Mutations in a nanobody designed against ribonuclease H

The target is ribonuclease H from Cyanobacteriota, with this sequence: MKITIYCDGSCSGNPGNGGYCAILKSEKFPPKTVNGYDPETTNNRMEIMAALAGLKALKYPCEVEIISDSQYLVNTMSKNWKRKVNMDLWQELDDIAKIHTITWTWVKRNSLPELEQCDRIAKEQSKTVSLAA

The starting nanobody (VHH), numbered sequentially along the chain, is: QGQLVESGGGLVQPGGSLRLSCADAGDTSDVYAMAWYRQAPGKERELVARIFDGGTKKYADFVKGRFTISRDNAKSTLYLQMNSLKPEDTAMYYCARINMLGWMPASYYWGQGTRVTVSA

Predicted structure:
């Protein structure tokens, strides 16, 4: 059974208030959603955080497909693009990715309903921080 | 509760081959994955190879090209074909079964191990 993780991040500035979302799907279990926010971040950090949060929700070694509309995330992990910033998050992502068996898949923005849902939730999370301030 | 029984270990010269087997006593299986792990004296237990219920395989970097994991579902038996063995492959080899528990922590089941010794 392959687990599919749809992930997306959002940020209302660069830097600014950010949100992230991951939706986990499988053939056997009801979908699971994880999300969060960061009051001082960037869009690229939230893209990494979305994948990281999705993978951290897995409690055993899994076969996983990560689906994202972020070329930054997908190409860094699948094509070994040079890492100049966000080394803290890349290290965390490398460490958890070693536990699992992962395929990284890029798709166009707005091409999948699950990614549209992640985008909406991520944007809501970034606004929640602004309203709470 | 379910027992995993490893066999096929032994003493072999460098460059030799061994085939490890792991018999799973269960008649039906909610198995998500099965794996081989190894532990040398003074070292942590480490993954050697894993096979998922869909047939996808993962090997540790040190294995590349030398070992092959396979499963016979009809016999509920996991195999590890080990070729081109090196002295650093000397370890206790453990079979593991990973049962699926949804998004909750998985149940791991372990065998008692079979010893592999590679020496000149």
């Amino acid at each position: 059974m392959k687990i599919t993780i749809y992930c997306d991040g959002s940020c209302s500035g660069n830097p600014g208030n950010g949100g992230y979302c991951a939706i986990l799907k499988s053939e056997k279990f009801p979908p699971k959603t994880v999300n969060g926010y960061d009051p001082e971040t960037t869009n690229n950090r939230m893209e990494i955080m979305a994948a990281l949060a999705g993978l951290k929700a897995l409690k055993y070694p899994c076969e996983v497909e990560i689906i994202s509309d972020s070329q930054y995330l997908v190409n860094t992990m699948s094509k070994n693009w040079k890492r100049k910033v966000n080394m803290d998050l890349w290290q965390e992502l490398d460490d958890i990715a070693k536990i699992h068996t992962i395929t990284w898949t890029w798709v166009k923005r707005n091409s999948l309903p699950e990614l549209e849902q992640c985008d909406r939730i991520a944007k809501e999370q970034s606004k929640t921080v602004s309203l709470a301030a | 509760q379910g027992q995993l029984v490893e066999s096929g270990g032994g003493l072999v010269q460098p460059g030799g081959s061994l085939r490890l087997s792991c018999a799973d006593a269960g008649d039906t299986s909610d198995v998500y994955a099965m794996a081989w792990y190894r532990q040398a004296p003074g070292k942590e237990r480490e993954l050697v190879a894993r096979i998922f219920d869909g047939g996808t395989k993962k090997y540790a970097d040190f294995v590349k090209g030398r070992f092959t994991i396979s499963r016979d579902n009809a016999k509920s038996t996991l195999y590890l074909q080990m070729n081109s063995l090196k002295p650093e492959d000397t370890a206790m080899y453990y079979c593991a079964r990973i049962n699926m528990l949804g998004w909750m922590p998985a149940s791991y089941y372990w065998g008692q191990g079979t010893r592999v010794t590679v020496s000149a």

All structures and effects described here are computed predictions, and none comes from a binding measurement.

The first variant carries G102Y in CDR3 and scores below the starting design, which serves as the baseline. The binder's Gly102 forms a hydrogen bond from its backbone to target Tyr60. With tyrosine in its place, the complex cannot be modelled with confidence. The loop may depend on the small size or backbone freedom of glycine here.

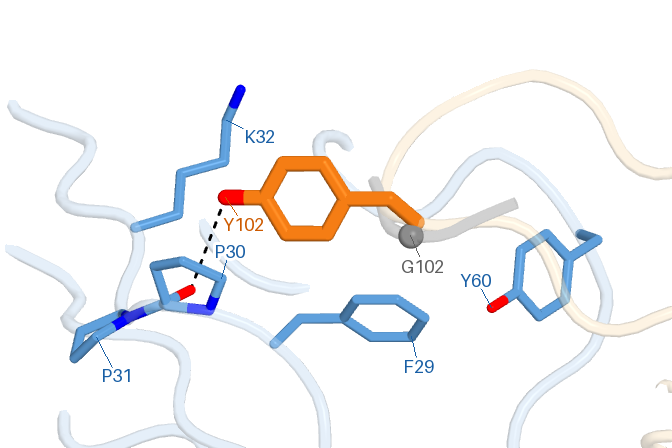
G102Y is shown with the old side chain in gray, the new one in orange, and target residues Phe29, Pro30, Pro31, Lys32 and Tyr60 in blue. Each close-up shows one of several predicted models, with close polar atoms joined by dashes; the text counts only contacts that most of the models share.

For F52N, in CDR2, the predicted effect is strongly negative. The binder's Phe52 rests against target Cys62, Glu63 and Thr101, whereas the asparagine variant has no reliable placement on the target. A short polar amide probably cannot cover these strand residues as the broad ring does.

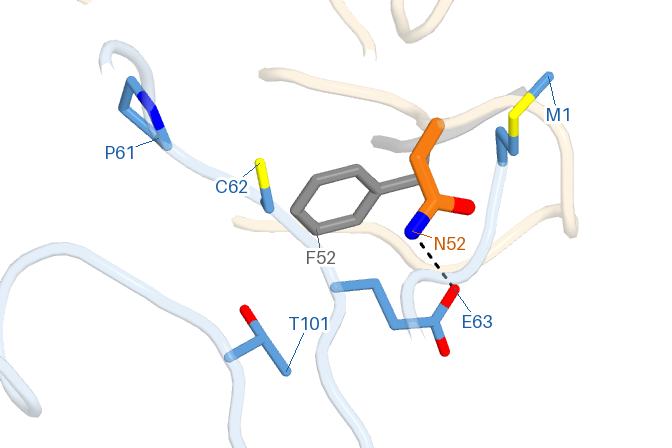
F52N is shown beside target Pro61, Cys62, Glu63 and Thr101.

Y32P, in CDR1, scores far below the baseline. The binder's Tyr32 hydrogen-bonds to the backbone of target Met1 and Glu63 and lies against Met1, Tyr60 and Cys62. The proline variant yields no dependable complex. Proline has neither the aromatic ring nor the hydroxyl, and its constrained backbone may also reshape the loop.

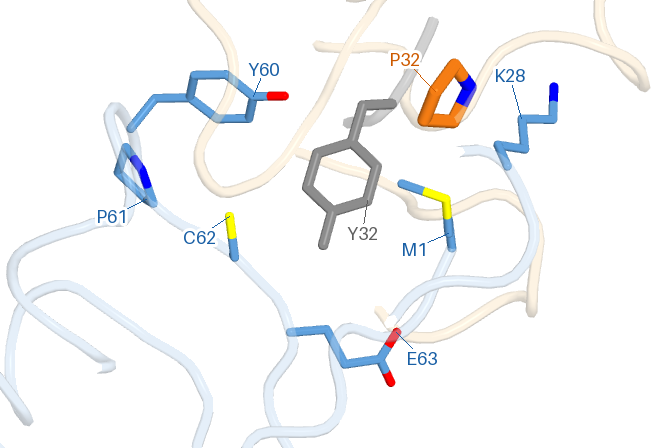
Y32P appears with target Met1, Tyr60, Cys62 and Glu63.

With M100E in CDR3, predicted binding is much weaker. The binder's Met100 makes nonpolar contact with target Met1 and Phe29, and the binding mode becomes uncertain once it is glutamate. A likely cause is the cost of placing a charged carboxylate among hydrophobic side chains.

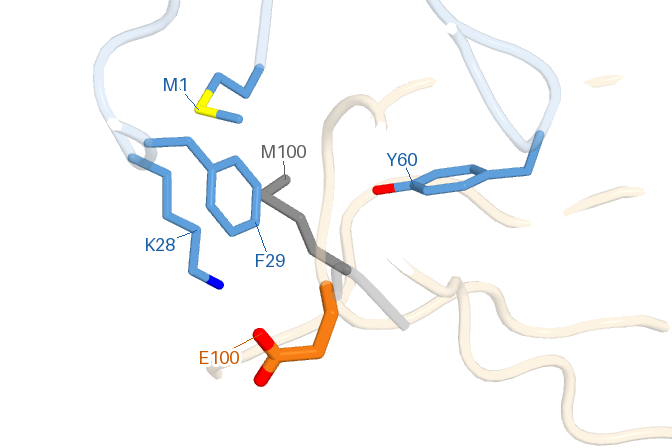
M100E is drawn with target Met1, Lys28, Phe29 and Tyr60.

M100Y, at the same position, is computed to be highly unfavorable. No trustworthy structure shows whether tyrosine can take over the contacts with target Met1 and Phe29. Since a charged residue and a neutral aromatic one both do poorly, the site may need the flexibility and slim shape of methionine as well as its nonpolar character.

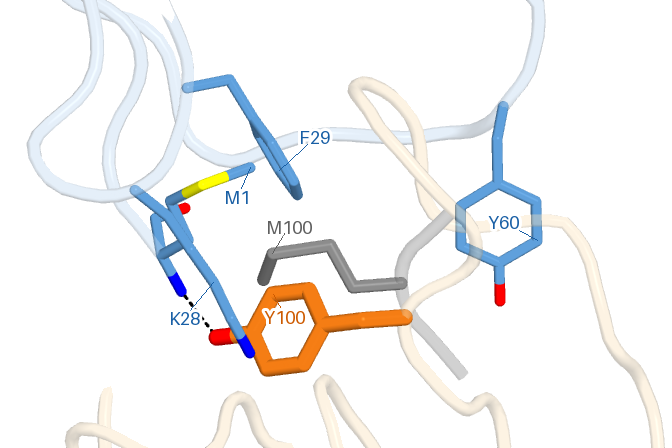
M100Y is drawn with target Met1, Lys28, Phe29 and Tyr60.

The CDR2 mutation R50F has a large negative predicted effect. The binder's Arg50 leans on target Pro61, and the phenylalanine variant cannot be positioned reliably. Aromatic rings often sit well against proline, so this contact alone does not explain the loss.

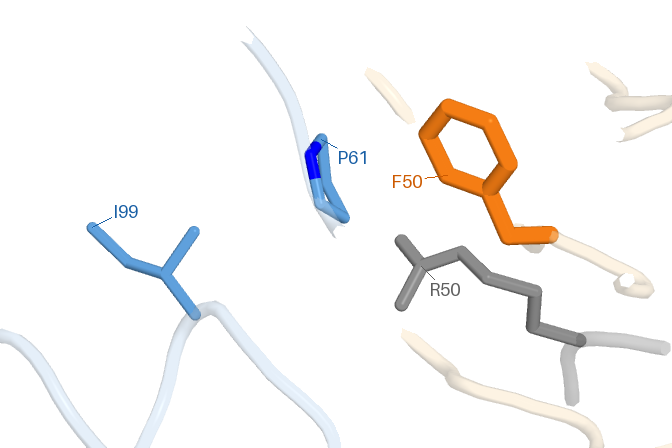
R50F is shown next to target Pro61 and Ile99.

F52I scores far below the baseline. The contacts of the binder's Phe52 with target Cys62, Glu63 and Thr101 give way to a poorly defined complex. Isoleucine is hydrophobic, yet like asparagine it is a costly replacement, which suggests that the reach and flat face of the ring matter here.

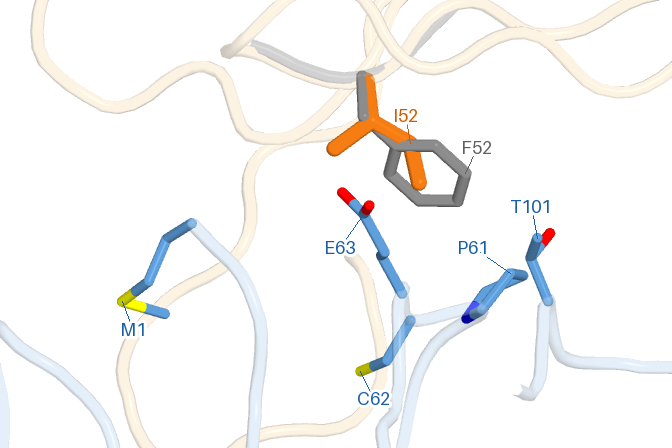
The F52I variant is overlaid on the baseline pose, with target Pro61, Cys62, Glu63 and Thr101.

Predicted binding is much weaker with W103M in CDR3. The binder's Trp103 nestles among target Ile3, Leu24, Phe29, Lys32 and Leu58 and hydrogen-bonds to the backbone of Pro30. The methionine variant gives no credible bound arrangement. Its side chain cannot donate that hydrogen bond and presumably fills less of this largely hydrophobic pocket.

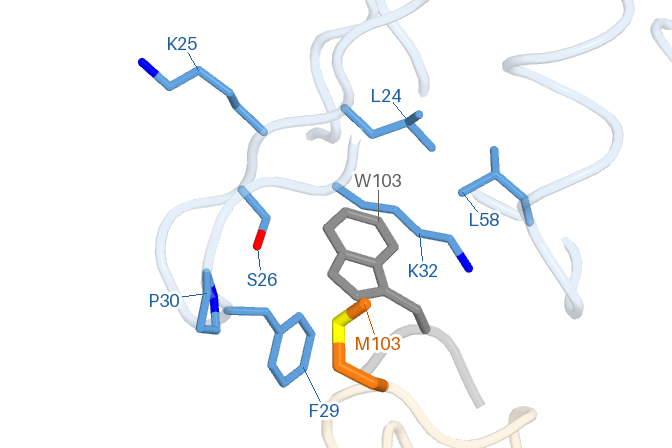
The W103M variant is overlaid on the baseline pose, with target Leu24, Phe29, Pro30, Lys32 and Leu58.

G102I is computed to be unfavorable. The binder's position becomes uncertain, so the fate of the backbone hydrogen bond from its residue 102 to target Tyr60 is unknown. Isoleucine branches close to the main chain, and the result again fits a loop that prefers no side chain here.

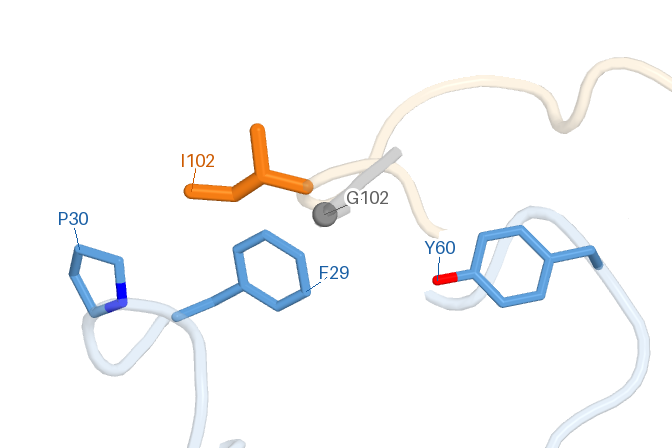
G102I appears with target Phe29, Pro30 and Tyr60.

For G54S, in CDR2, the predicted effect is positive. The binder's Gly54 only grazes target Met1, while Ser54 forms a hydrogen bond with target Glu63, already a partner of the binder's Thr56. Elsewhere, the binder's Pro105 loses its packing against target Lys59. A small hydroxyl donor suits an acidic neighbor, and the added bond plausibly outweighs that loss. G54S is carried forward in the baseline.

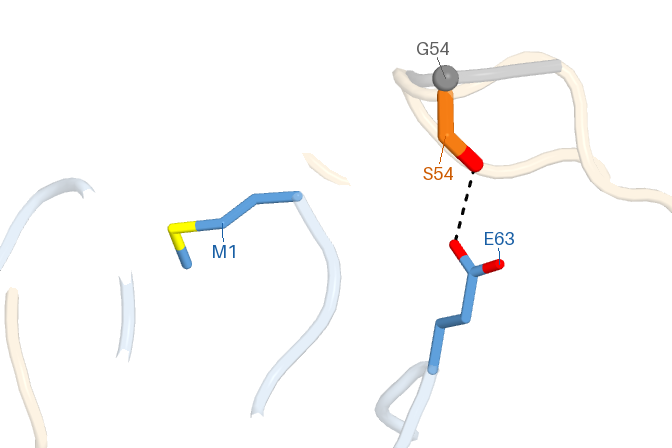
G54S is shown with target Met1 and Glu63.

Added to this design, G102L scores below the baseline. The binder's Leu102 keeps the backbone hydrogen bond to target Tyr60 and adds contact with target Ile3 and Phe29. Its neighbors gain contacts too: Ile98 meets target Tyr60, Met100 meets target Lys28, and the Leu101 backbone hydrogen-bonds to target Tyr60. However, the binder's Met100 leaves target Met1 and Tyr60, and its Trp103 leaves target Ile3. Leucine appears to make room for itself at the expense of more valuable interactions.

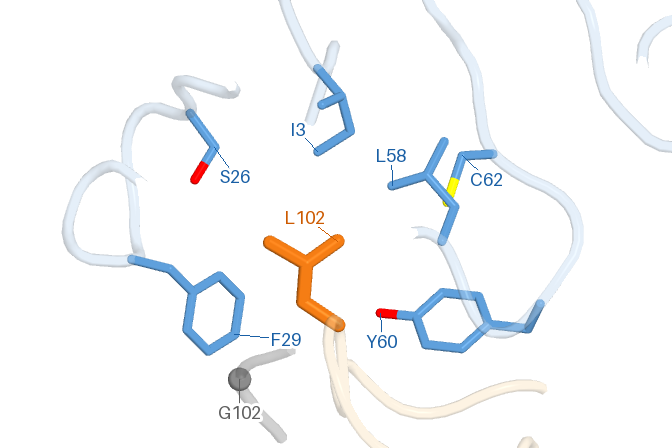
G102L is shown with the baseline binder overlaid on the new pose, among target Ile3, Phe29, Leu58 and Tyr60.

K58Y, in CDR2, is computed to be strongly unfavorable. The binder's Lys58 hydrogen-bonds to the backbone of target Lys98 and His100, and no convincing complex emerges with tyrosine. An amine on a flexible chain can reach neighboring backbone carbonyls together, an arrangement that a rigid phenol is unlikely to reproduce.

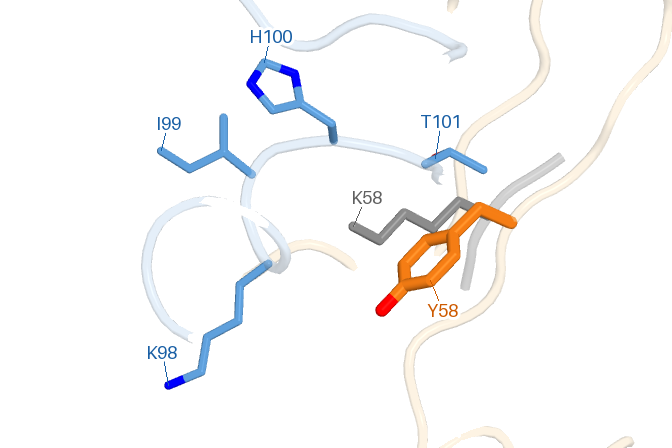
K58Y is drawn beside target Lys98, Ile99, His100 and Thr101.

When G102Y is made in the presence of Ser54, predicted binding is much weaker than for the baseline. Here the binder's Tyr102 retains the backbone hydrogen bond to target Tyr60 and touches target Phe29, while its Ile98 gains contact with target Tyr60. These contacts do not account for the drop. A conformational cost of replacing glycine would fit the tyrosine, isoleucine and leucine results alike.

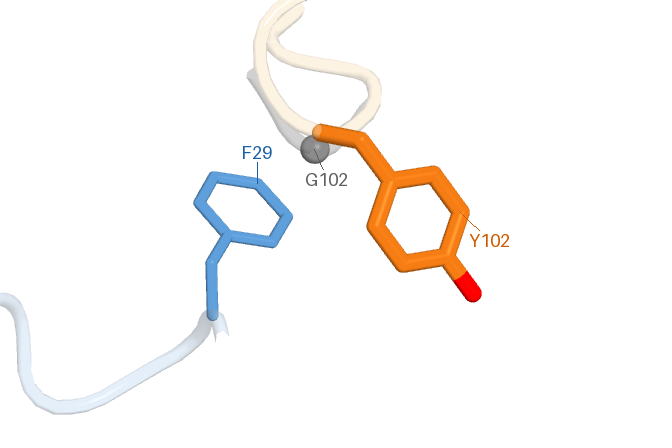
G102Y is shown next to target Phe29.

The predicted effect of D53S, in CDR2, is sharply negative. The binder's Asp53 hydrogen-bonds to the backbone of target Met1, and the serine variant lacks a well-defined binding mode. Serine may be too short to keep that bond. Because Met1 begins the modelled chain, the aspartate's charge may also complement the amino terminus.

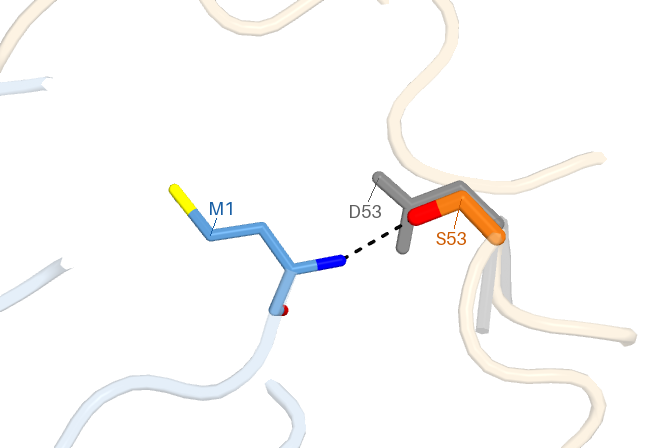
D53S appears beside target Met1.

P105S, in CDR3, scores above the baseline. The binder's Pro105 has only glancing contact with target Lys59 and Tyr60, and Ser105 just brushes Tyr60. The new contact is next door, where the binder's Met104 settles against target Lys59. The benefit may therefore be indirect, with removal of the proline ring letting the loop adjust. P105S joins G54S in the baseline.

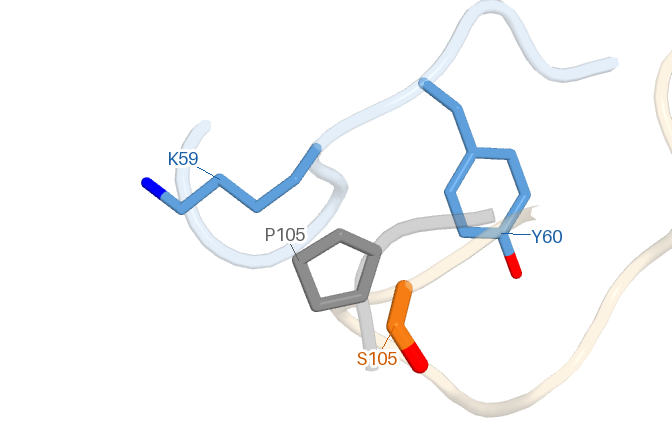
P105S is drawn with target Lys59 and Tyr60.

With W103Y, predicted binding is stronger, and the mutation is kept. In the baseline, the binder's Trp103 contacts target Ile3, Leu24, Lys25, Ser26, Phe29, Lys32 and Leu58 and hydrogen-bonds to the backbone of Pro30. Tyr103 preserves all of this and adds hydrogen bonds to the backbone of target Ser26 and Phe29 and to the Ser26 side chain. Together with the methionine result, this suggests that the pocket favors an aromatic ring and that a hydroxyl satisfies its polar edge better than the indole nitrogen does.

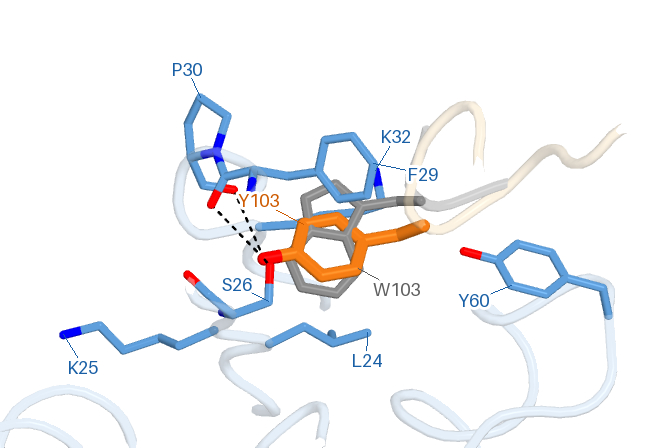
W103Y is shown among target Leu24, Lys25, Ser26, Phe29, Pro30 and Lys32.

The best design overall is G54S+W103Y+P105S, which scores far above the starting nanobody and has a confidently predicted interface. Its sequence is: QGQLVESGGGLVQPGGSLRLSCADAGDTSDVYAMAWYRQAPGKERELVARIFDSGTKKYADFVKGRFTISRDNAKSTLYLQMNSLKPEDTAMYYCARINMLGYMSASYYWGQGTRVTVSA

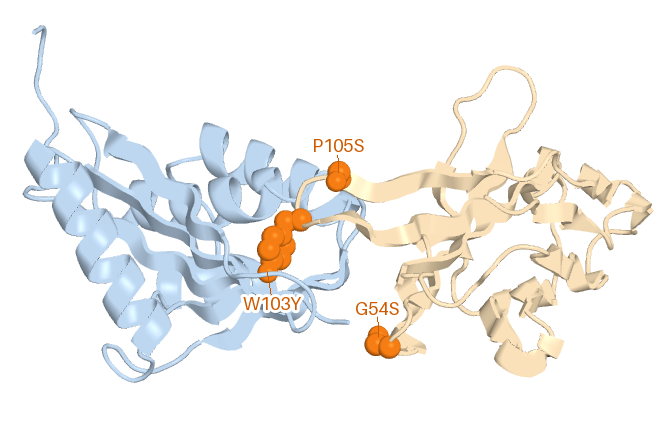
The whole final complex is shown with the target in pale blue, the binder in pale orange, and the side chains changed by G54S+W103Y+P105S as orange spheres.

Against this target, the predictions favor a CDR3 that covers the hydrophobic surface around target Ile3, Leu24 and Phe29 while bonding to the nearby backbone. Binder position 103 does best with tyrosine, ahead of tryptophan and well ahead of methionine. Position 100 favors flexible, nonpolar methionine over glutamate or tyrosine. Position 102 favors glycine over every bulky residue tried, and position 105 prefers serine to proline.

In CDR1 and CDR2, the predictions favor aromatic residues, Tyr32 and Phe52, against the target strand bearing Cys62 and Glu63. Around them, the preferred binder residues are Arg50 against target Pro61, Asp53 at the backbone of target Met1, a small hydroxyl at position 54 for target Glu63, and Lys58 at the backbone of target Lys98 and His100. The changes to avoid, by these predictions, are removing the aromatic rings at binder positions 32, 52 and 103, introducing rings at 50, 58 and 100, shortening Asp53, and adding bulk at 102, even when that bulk brings new contacts.